User: The target is an AsnC/Lrp ligand binding domain-containing transcription regulator from Alphaproteobacteria.

Target sequence: MICDYVALLDARAVDRRTTVFVEISLSGQADETLAAFEREVSRIPDVLECHLMAGTADYLLKVAAADTDDFARIHRKYLATLPGVAQLQSSFALRTVFKTTALPL

Starting nanobody, numbered sequentially: QVQLQESGGGLVQAGGSLRLSCAASGSLSGFYVMTWYRQAPGKQREWVATMNSVGNTNYASSVEGRFTLSRDNAKNTVYLQMNSLKPEDTAVYYCNLDEYYRDYWGQGTQVTVSS

Co-folded model of the target and the binder:
Amino acid sequence: MICDYVALLDARAVDRRTTVFVEISLSGQADETLAAFEREVSRIPDVLECHLMAGTADYLLKVAAADTDDFARIHRKYLATLPGVAQLQSSFALRTVFKTTALPL
Amino acid sequence: QVQLQESGGGLVQAGGSLRLSCAASGSLSGFYVMTWYRQAPGKQREWVATMNSVGNTNYASSVEGRFTLSRDNAKNTVYLQMNSLKPEDTAVYYCNLDEYYRDYWGQGTQVTVSS
Repeated sequence: MICDYVALLDARAVDRRTTVFVEISLSGQADETLAAFEREVSRIPDVLECHLMAGTADYLLKVAAADTDDFARIHRKYLATLPGVAQLQSSFALRTVFKTTALPL
Repeated sequence: QVQLQESGGGLVQAGGSLRLSCAASGSLSGFYVMTWYRQAPGKQREWVATMNSVGNTNYASSVEGRFTLSRDNAKNTVYLQMNSLKPEDTAVYYCNLDEYYRDYWGQGTQVTVSS
């Protein structure tokens, strides 16, 4: 069935996304360092979200990968080579408990 | 259509140096990553080092400090300088180009480090 369900089935059967949250610390906090990092990370299609953080990490990324091997490739080739990266810490989401965009009114 | 040609392998004594080359030909996008892998007999293929399109690098811990990536953008060539070679570095070294979901592989070059 190729209608509307073929798109959902292909996404679920072929595009089984694993969500990984990646905390990144940069070696410096100069404006040029932040701008270079933000420019390069925006080029990575598997990075769905990039947040500048207050706290111990400078950035939090939400990364979509097909599986753990695919994430290892993304991490090794694309994340670890981002400019200014001093430390990376990855946390796999085992299960999404819920997700909503609805705001309480 | 990208073709990769590795060169620079050979036999060297422990403590010696070699420089591997990976030359890419054909049509490349501006967003790609060049990676060296190696495979010793009876072992799984092992990631060695990666360089992205802007020149930033990442190394496996087993080679960091001894191996250095560099490139010549005019020739679309990435080099792997291997210093302080050890017998455990003996392997076939493969060049990989990742043009985002399109993988290209060279045929490999043998590196043999004798004690």

Reply: All structures and outcomes here are computed predictions that no measurement has verified.

User: Would N58→Y be preferred over the starting nanobody, our reference, for engaging the target?

Reply: No, the reference is predicted to bind far better. In CDR2, N58 hydrogen-bonds to the backbone of target R76 and rests against A80. Tyrosine leaves no reliable pose, perhaps because its ring is too bulky there.

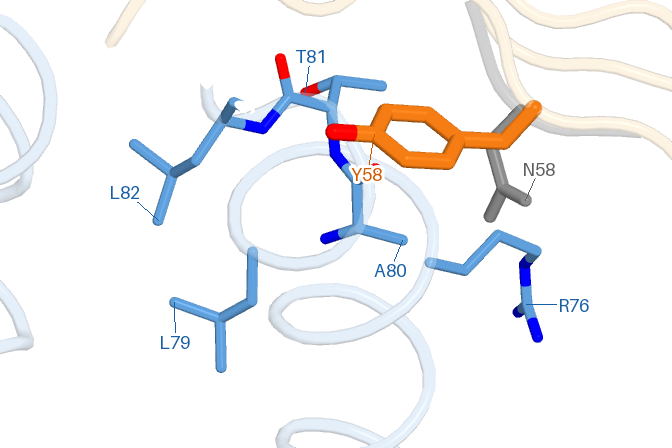
N58→Y overlaid on the reference pose near target R76 and A80, with the old side chain gray, the new orange and target residues blue. Only one of the repeated predictions is pictured each time, with dashes for its possible hydrogen bonds; the discussion ignores those that don't recur across predictions.

User: I'm curious whether N56→I holds the target more firmly.

Reply: No, less firmly in the model. N56, also in CDR2, touches target T81 and hydrogen-bonds to its backbone. Isoleucine's side chain cannot make that bond, which may explain why the placement becomes uncertain.

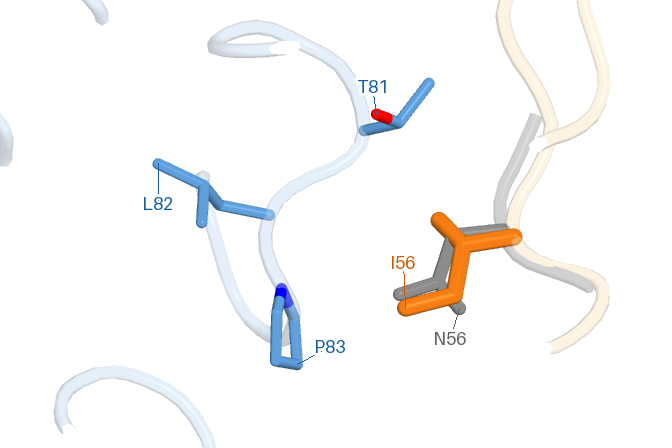
N56→I beside target T81, L82 and P83.

User: Would F31→P tighten or loosen the grip?

Reply: Loosen it, the prediction says. F31 in CDR1 lies against target R43 and Y78. With proline no clear pose emerges; it probably covers less surface and may reshape the loop.

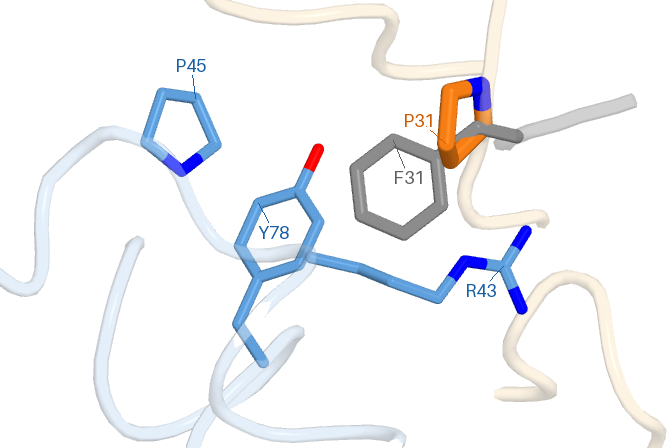
F31→P near target R43, P45 and Y78.

User: What would you expect from D98→K?

Reply: Expect much weaker binding. D98 in CDR3 forms salt bridges with target R73 and K77. Lysine likely turns that attraction into repulsion, and the model finds no dependable arrangement.

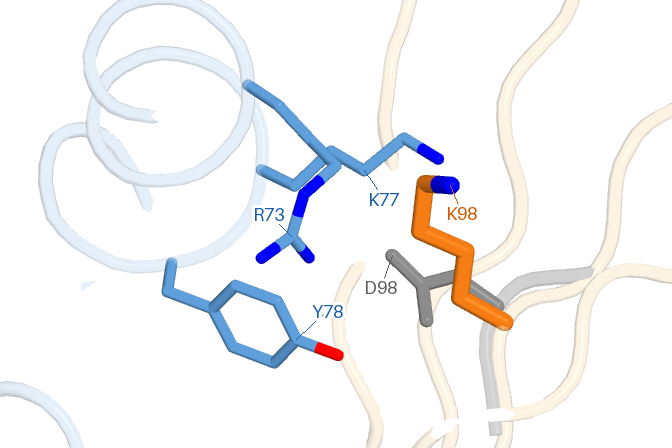
D98→K overlaid on the reference pose by target R73, K77 and Y78.

User: Would a trial of F31→W + T57→R + N96→F be preferred over the reference?

Reply: No, the reference is predicted to bind far better. The variant has no settled pose. It enlarges the ring against target R43 and Y78, adds charge where CDR2 grazes A80 and T81, and removes a CDR3 hydrogen bond to K77. Any of these could be responsible.

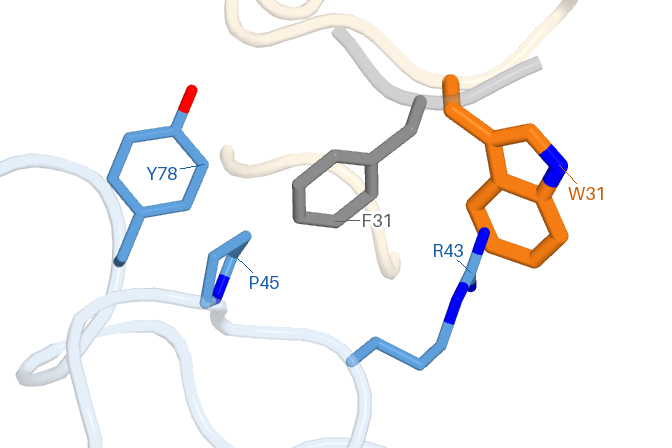
F31→W overlaid on the reference pose near target R43, P45 and Y78.

User: Does T50→V + N56→R + Y100→A hold the target more firmly?

Reply: Yes, more firmly by prediction, so this becomes the reference. V50 in CDR2 lies against target K77, as threonine did. R56 keeps the contacts with target T81, reaches P83 and adds a salt bridge to E40. A100 in CDR3 gives up tyrosine's contacts with target P45, D46 and Y78.

Elsewhere in the binder, framework Y37 gains a hydrogen bond to target R76 and Y101 settles against P45, while N52 stops packing against T81. The salt bridge is a plausible contributor, but no substitution is isolated.

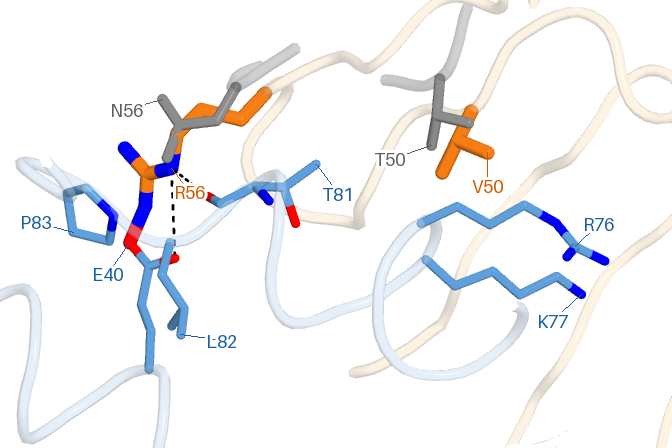
N56→R + T50→V among target E40, K77, T81 and P83.

User: Would R56→V tighten or loosen the grip?

Reply: Loosen it greatly, in the model, leaving no convincing pose. Valine can offer neither the salt bridge to target E40 nor arginine's hydrogen bond to the T81 backbone. Together with the isoleucine trial, this suggests the position needs a polar side chain.

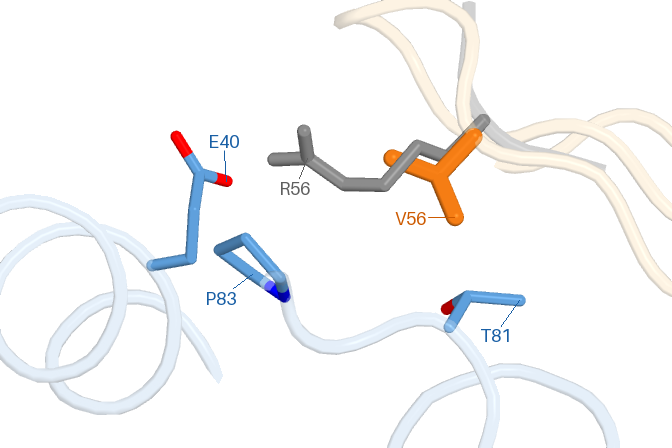
R56→V near target E40, T81 and P83.

User: What would you expect from N52→E + V54→I + Y101→L?

Reply: Expect much weaker binding, with the placement unresolved. In the reference, N52 of CDR2 hydrogen-bonds to target T81, V54 brushes E40, and Y101 touches P45 and bonds to its backbone. An acid near target E40 or the missing ring might hurt, but the effects cannot be separated.

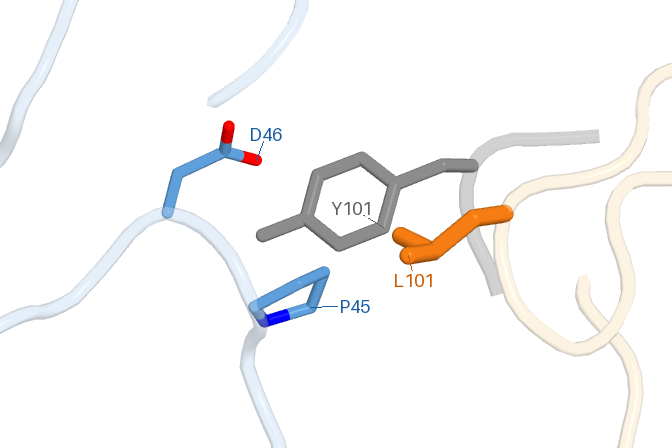
Y101→L overlaid on the reference pose by target P45 and D46.

User: Would D98→E be preferred over the reference?

Reply: Yes, it is predicted to bind better and is carried forward. In the reference, D98 pairs only with target K77. E98 bridges both R73 and K77, lies along K77 and hydrogen-bonds to Y78, probably thanks to its extra methylene. Binder Y37 also gains packing and a hydrogen bond with target K77, although binder G30 loses a backbone bond to target R43.

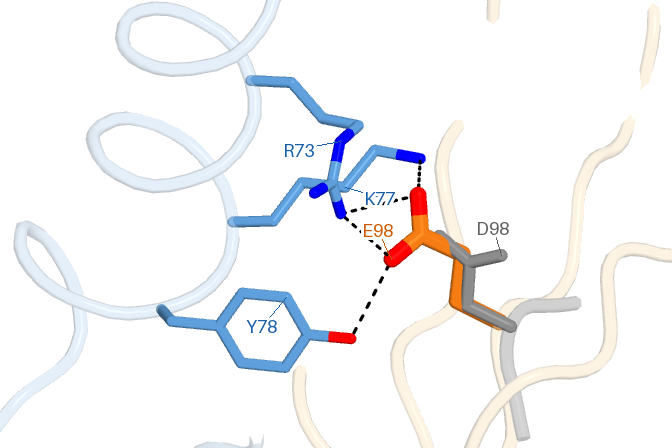
D98→E beside target R73, K77 and Y78.

User: I'd like to know whether V50→H holds the target more firmly.

Reply: No, far less firmly as modelled. V50 sits against target K77, and histidine yields no trustworthy pose. Since threonine and valine both fit, the ring probably crowds a small space.

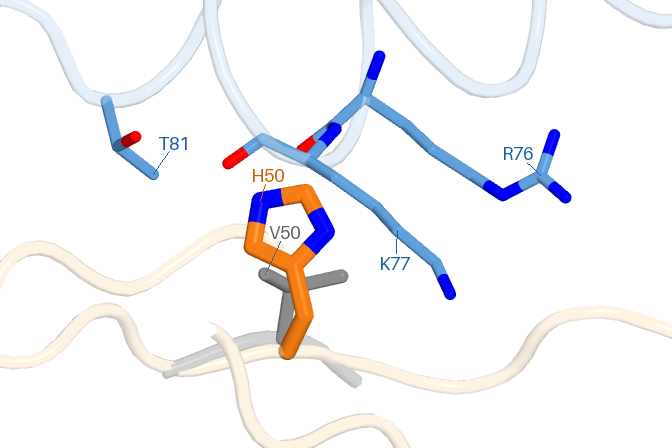
V50→H overlaid on the reference pose near target R76, K77 and T81.

User: Would V33→E + V50→Q + V54→Y tighten or loosen the grip?

Reply: Loosen it sharply, by prediction. V33 in CDR1 touches target K77 and Y78, V50 touches K77, and V54 only skims E40. The variant finds no definite placement, possibly because the larger side chains crowd the target, though which one matters is unclear.

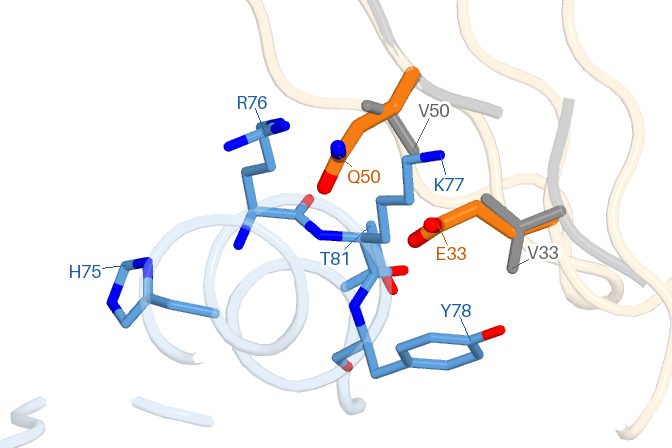
V33→E + V50→Q overlaid on the reference pose around target R76, K77 and Y78.

User: What would you expect from A100→K?

Reply: Expect roughly unchanged binding, so alanine stays. A100 only grazes target P45, and lysine makes no lasting contact, presumably facing solvent. Binder Y37 loses its packing against target K77 at no evident cost.

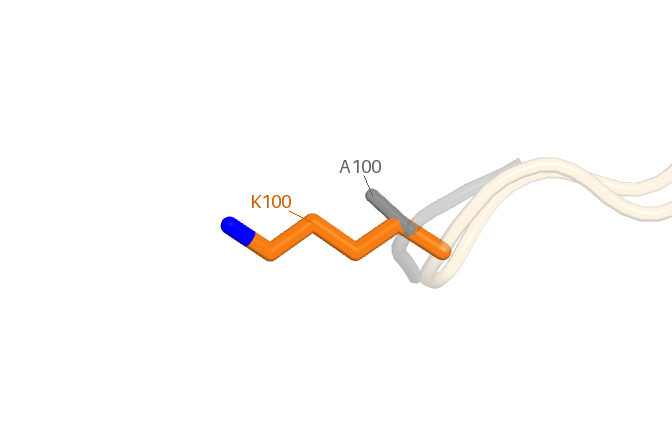
A100→K, with no target residue close enough to be drawn.

User: Would V33→S be preferred over the reference?

Reply: No, neither is predicted to bind better, and valine is kept. Serine still touches target Y78 and trades packing against K77 for a hydrogen bond to its backbone, apparently an even exchange. Binder N52 makes the opposite trade at target T81.

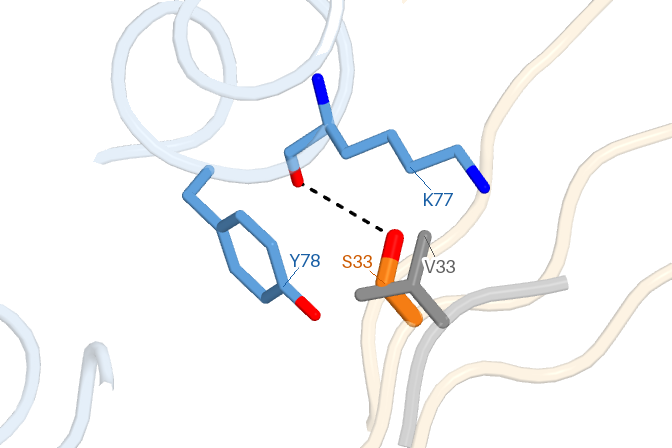
V33→S beside target K77 and Y78.

User: Does E98→Y hold the target more firmly?

Reply: No, far less firmly in the prediction, with no credible pose. Neutral tyrosine cannot replace the salt bridges to target R73 and K77. As with lysine, losing the negative charge is the likely problem.

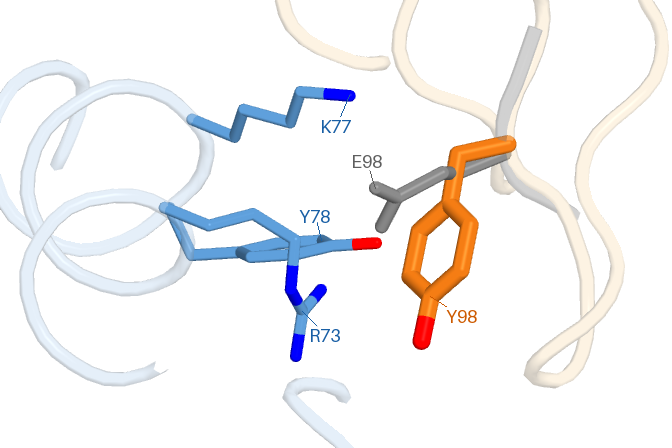
E98→Y overlaid on the reference pose by target R73, K77 and Y78.

User: Would N58→Q tighten or loosen the grip?

Reply: Loosen it, the model suggests. The longer amide moves its hydrogen bond from the backbone of target R76 to that of A80, and touches A80 and T81. Binder Y37 also stops packing against target K77. Given the tyrosine result too, asparagine's short reach to target R76 seems to matter more than added contact.

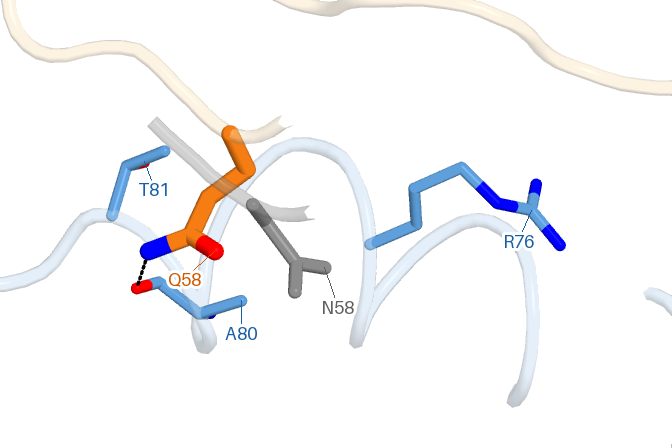
N58→Q near target R76, A80 and T81.

User: What would you expect from V50→E + N52→R + E98→Y?

Reply: Expect much weaker binding and no clear pose. Charges replace the valine against target K77 and the asparagine bonded to T81, while the salt bridges to R73 and K77 go. E98→Y alone was already very damaging, so this says little about the other two.

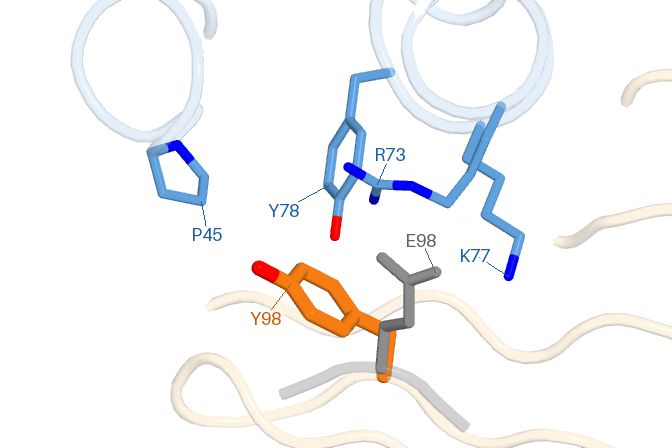
E98→Y overlaid on the reference pose near target R73, K77 and Y78.

User: Would Y101→F be preferred over the reference?

Reply: Yes, it is predicted to bind better and becomes the reference. Both rings rest against target P45, and the hydroxyl has no hydrogen bond to the target left to lose. Binder R56 gains packing against target E40, but binder N52 and R56 both lose hydrogen bonds to T81. These contacts do not readily explain the gain.

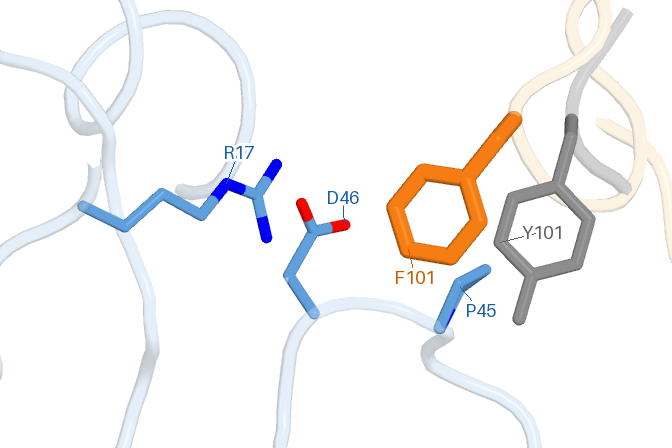
Y101→F near target R17, P45 and D46.

User: I'm curious whether N96→F + E98→V + F101→W holds the target more firmly.

Reply: No, far less firmly by prediction. The binder shifts to a different pose. F96 touches target H75 rather than bonding to K77, V98 meets T68, F71 and F92, and W101 leaves P45 for L94. Losing the polar partners of target R73 and K77 probably undoes the original fit, though no single substitution can be blamed.

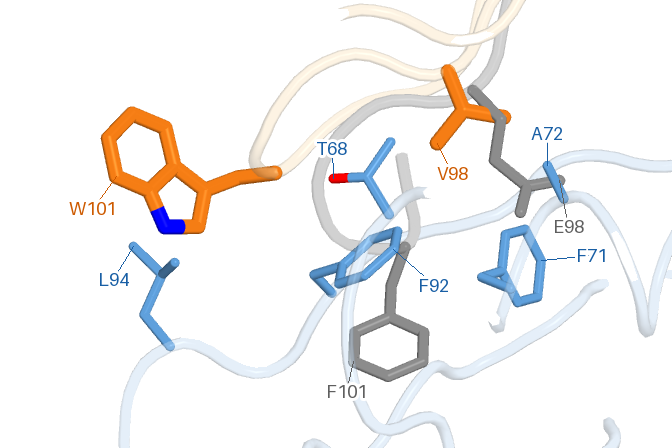
E98→V + F101→W near target T68, F71, F92 and L94, with the reference binder overlaid on the new pose.

User: Which design comes out best, and what does this target want?

Reply: The best carries T50→V + N56→R + D98→E + Y100→A + Y101→F. It is predicted to bind far better than the start, with moderate confidence in its interface.

Final sequence: QVQLQESGGGLVQAGGSLRLSCAASGSLSGFYVMTWYRQAPGKQREWVAVMNSVGRTNYASSVEGRFTLSRDNAKNTVYLQMNSLKPEDTAVYYCNLEEAFRDYWGQGTQVTVSS

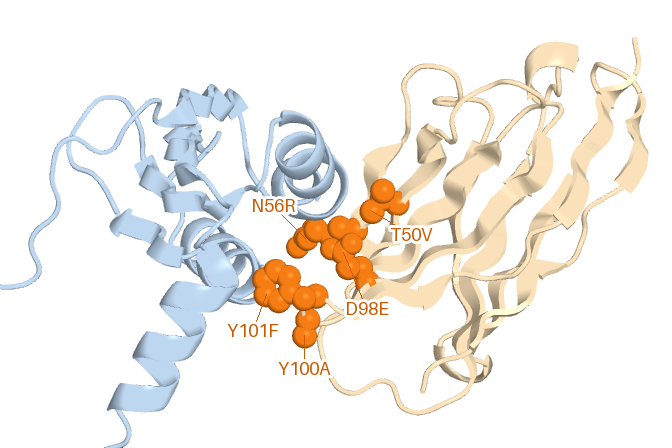
The final complex, with the target pale blue, the binder pale orange and side chains changed from the start as orange spheres.

The predictions favor a binder built around the helical target residues R73, R76, K77 and Y78. Binder position 98 needs an acid, preferably glutamate. Target K77 is further enclosed by binder V33, T35, Y37, V50 and N96, while R76 meets binder Y37, W47 and N58. Small side chains suit positions 33 and 50, and asparagine suits 58.

Around that core, the model favors a polar residue at binder position 56, where arginine reaches target E40, T81 and P83. It also favors phenylalanine at 31, against target R43 and Y78, and at 101, against P45. Position 100 accepts alanine or lysine alike.

The substitutions to avoid, by these predictions, are those that remove or reverse the charge at 98, put a branched hydrophobic residue at 56 or proline at 31, or enlarge 50 or 58.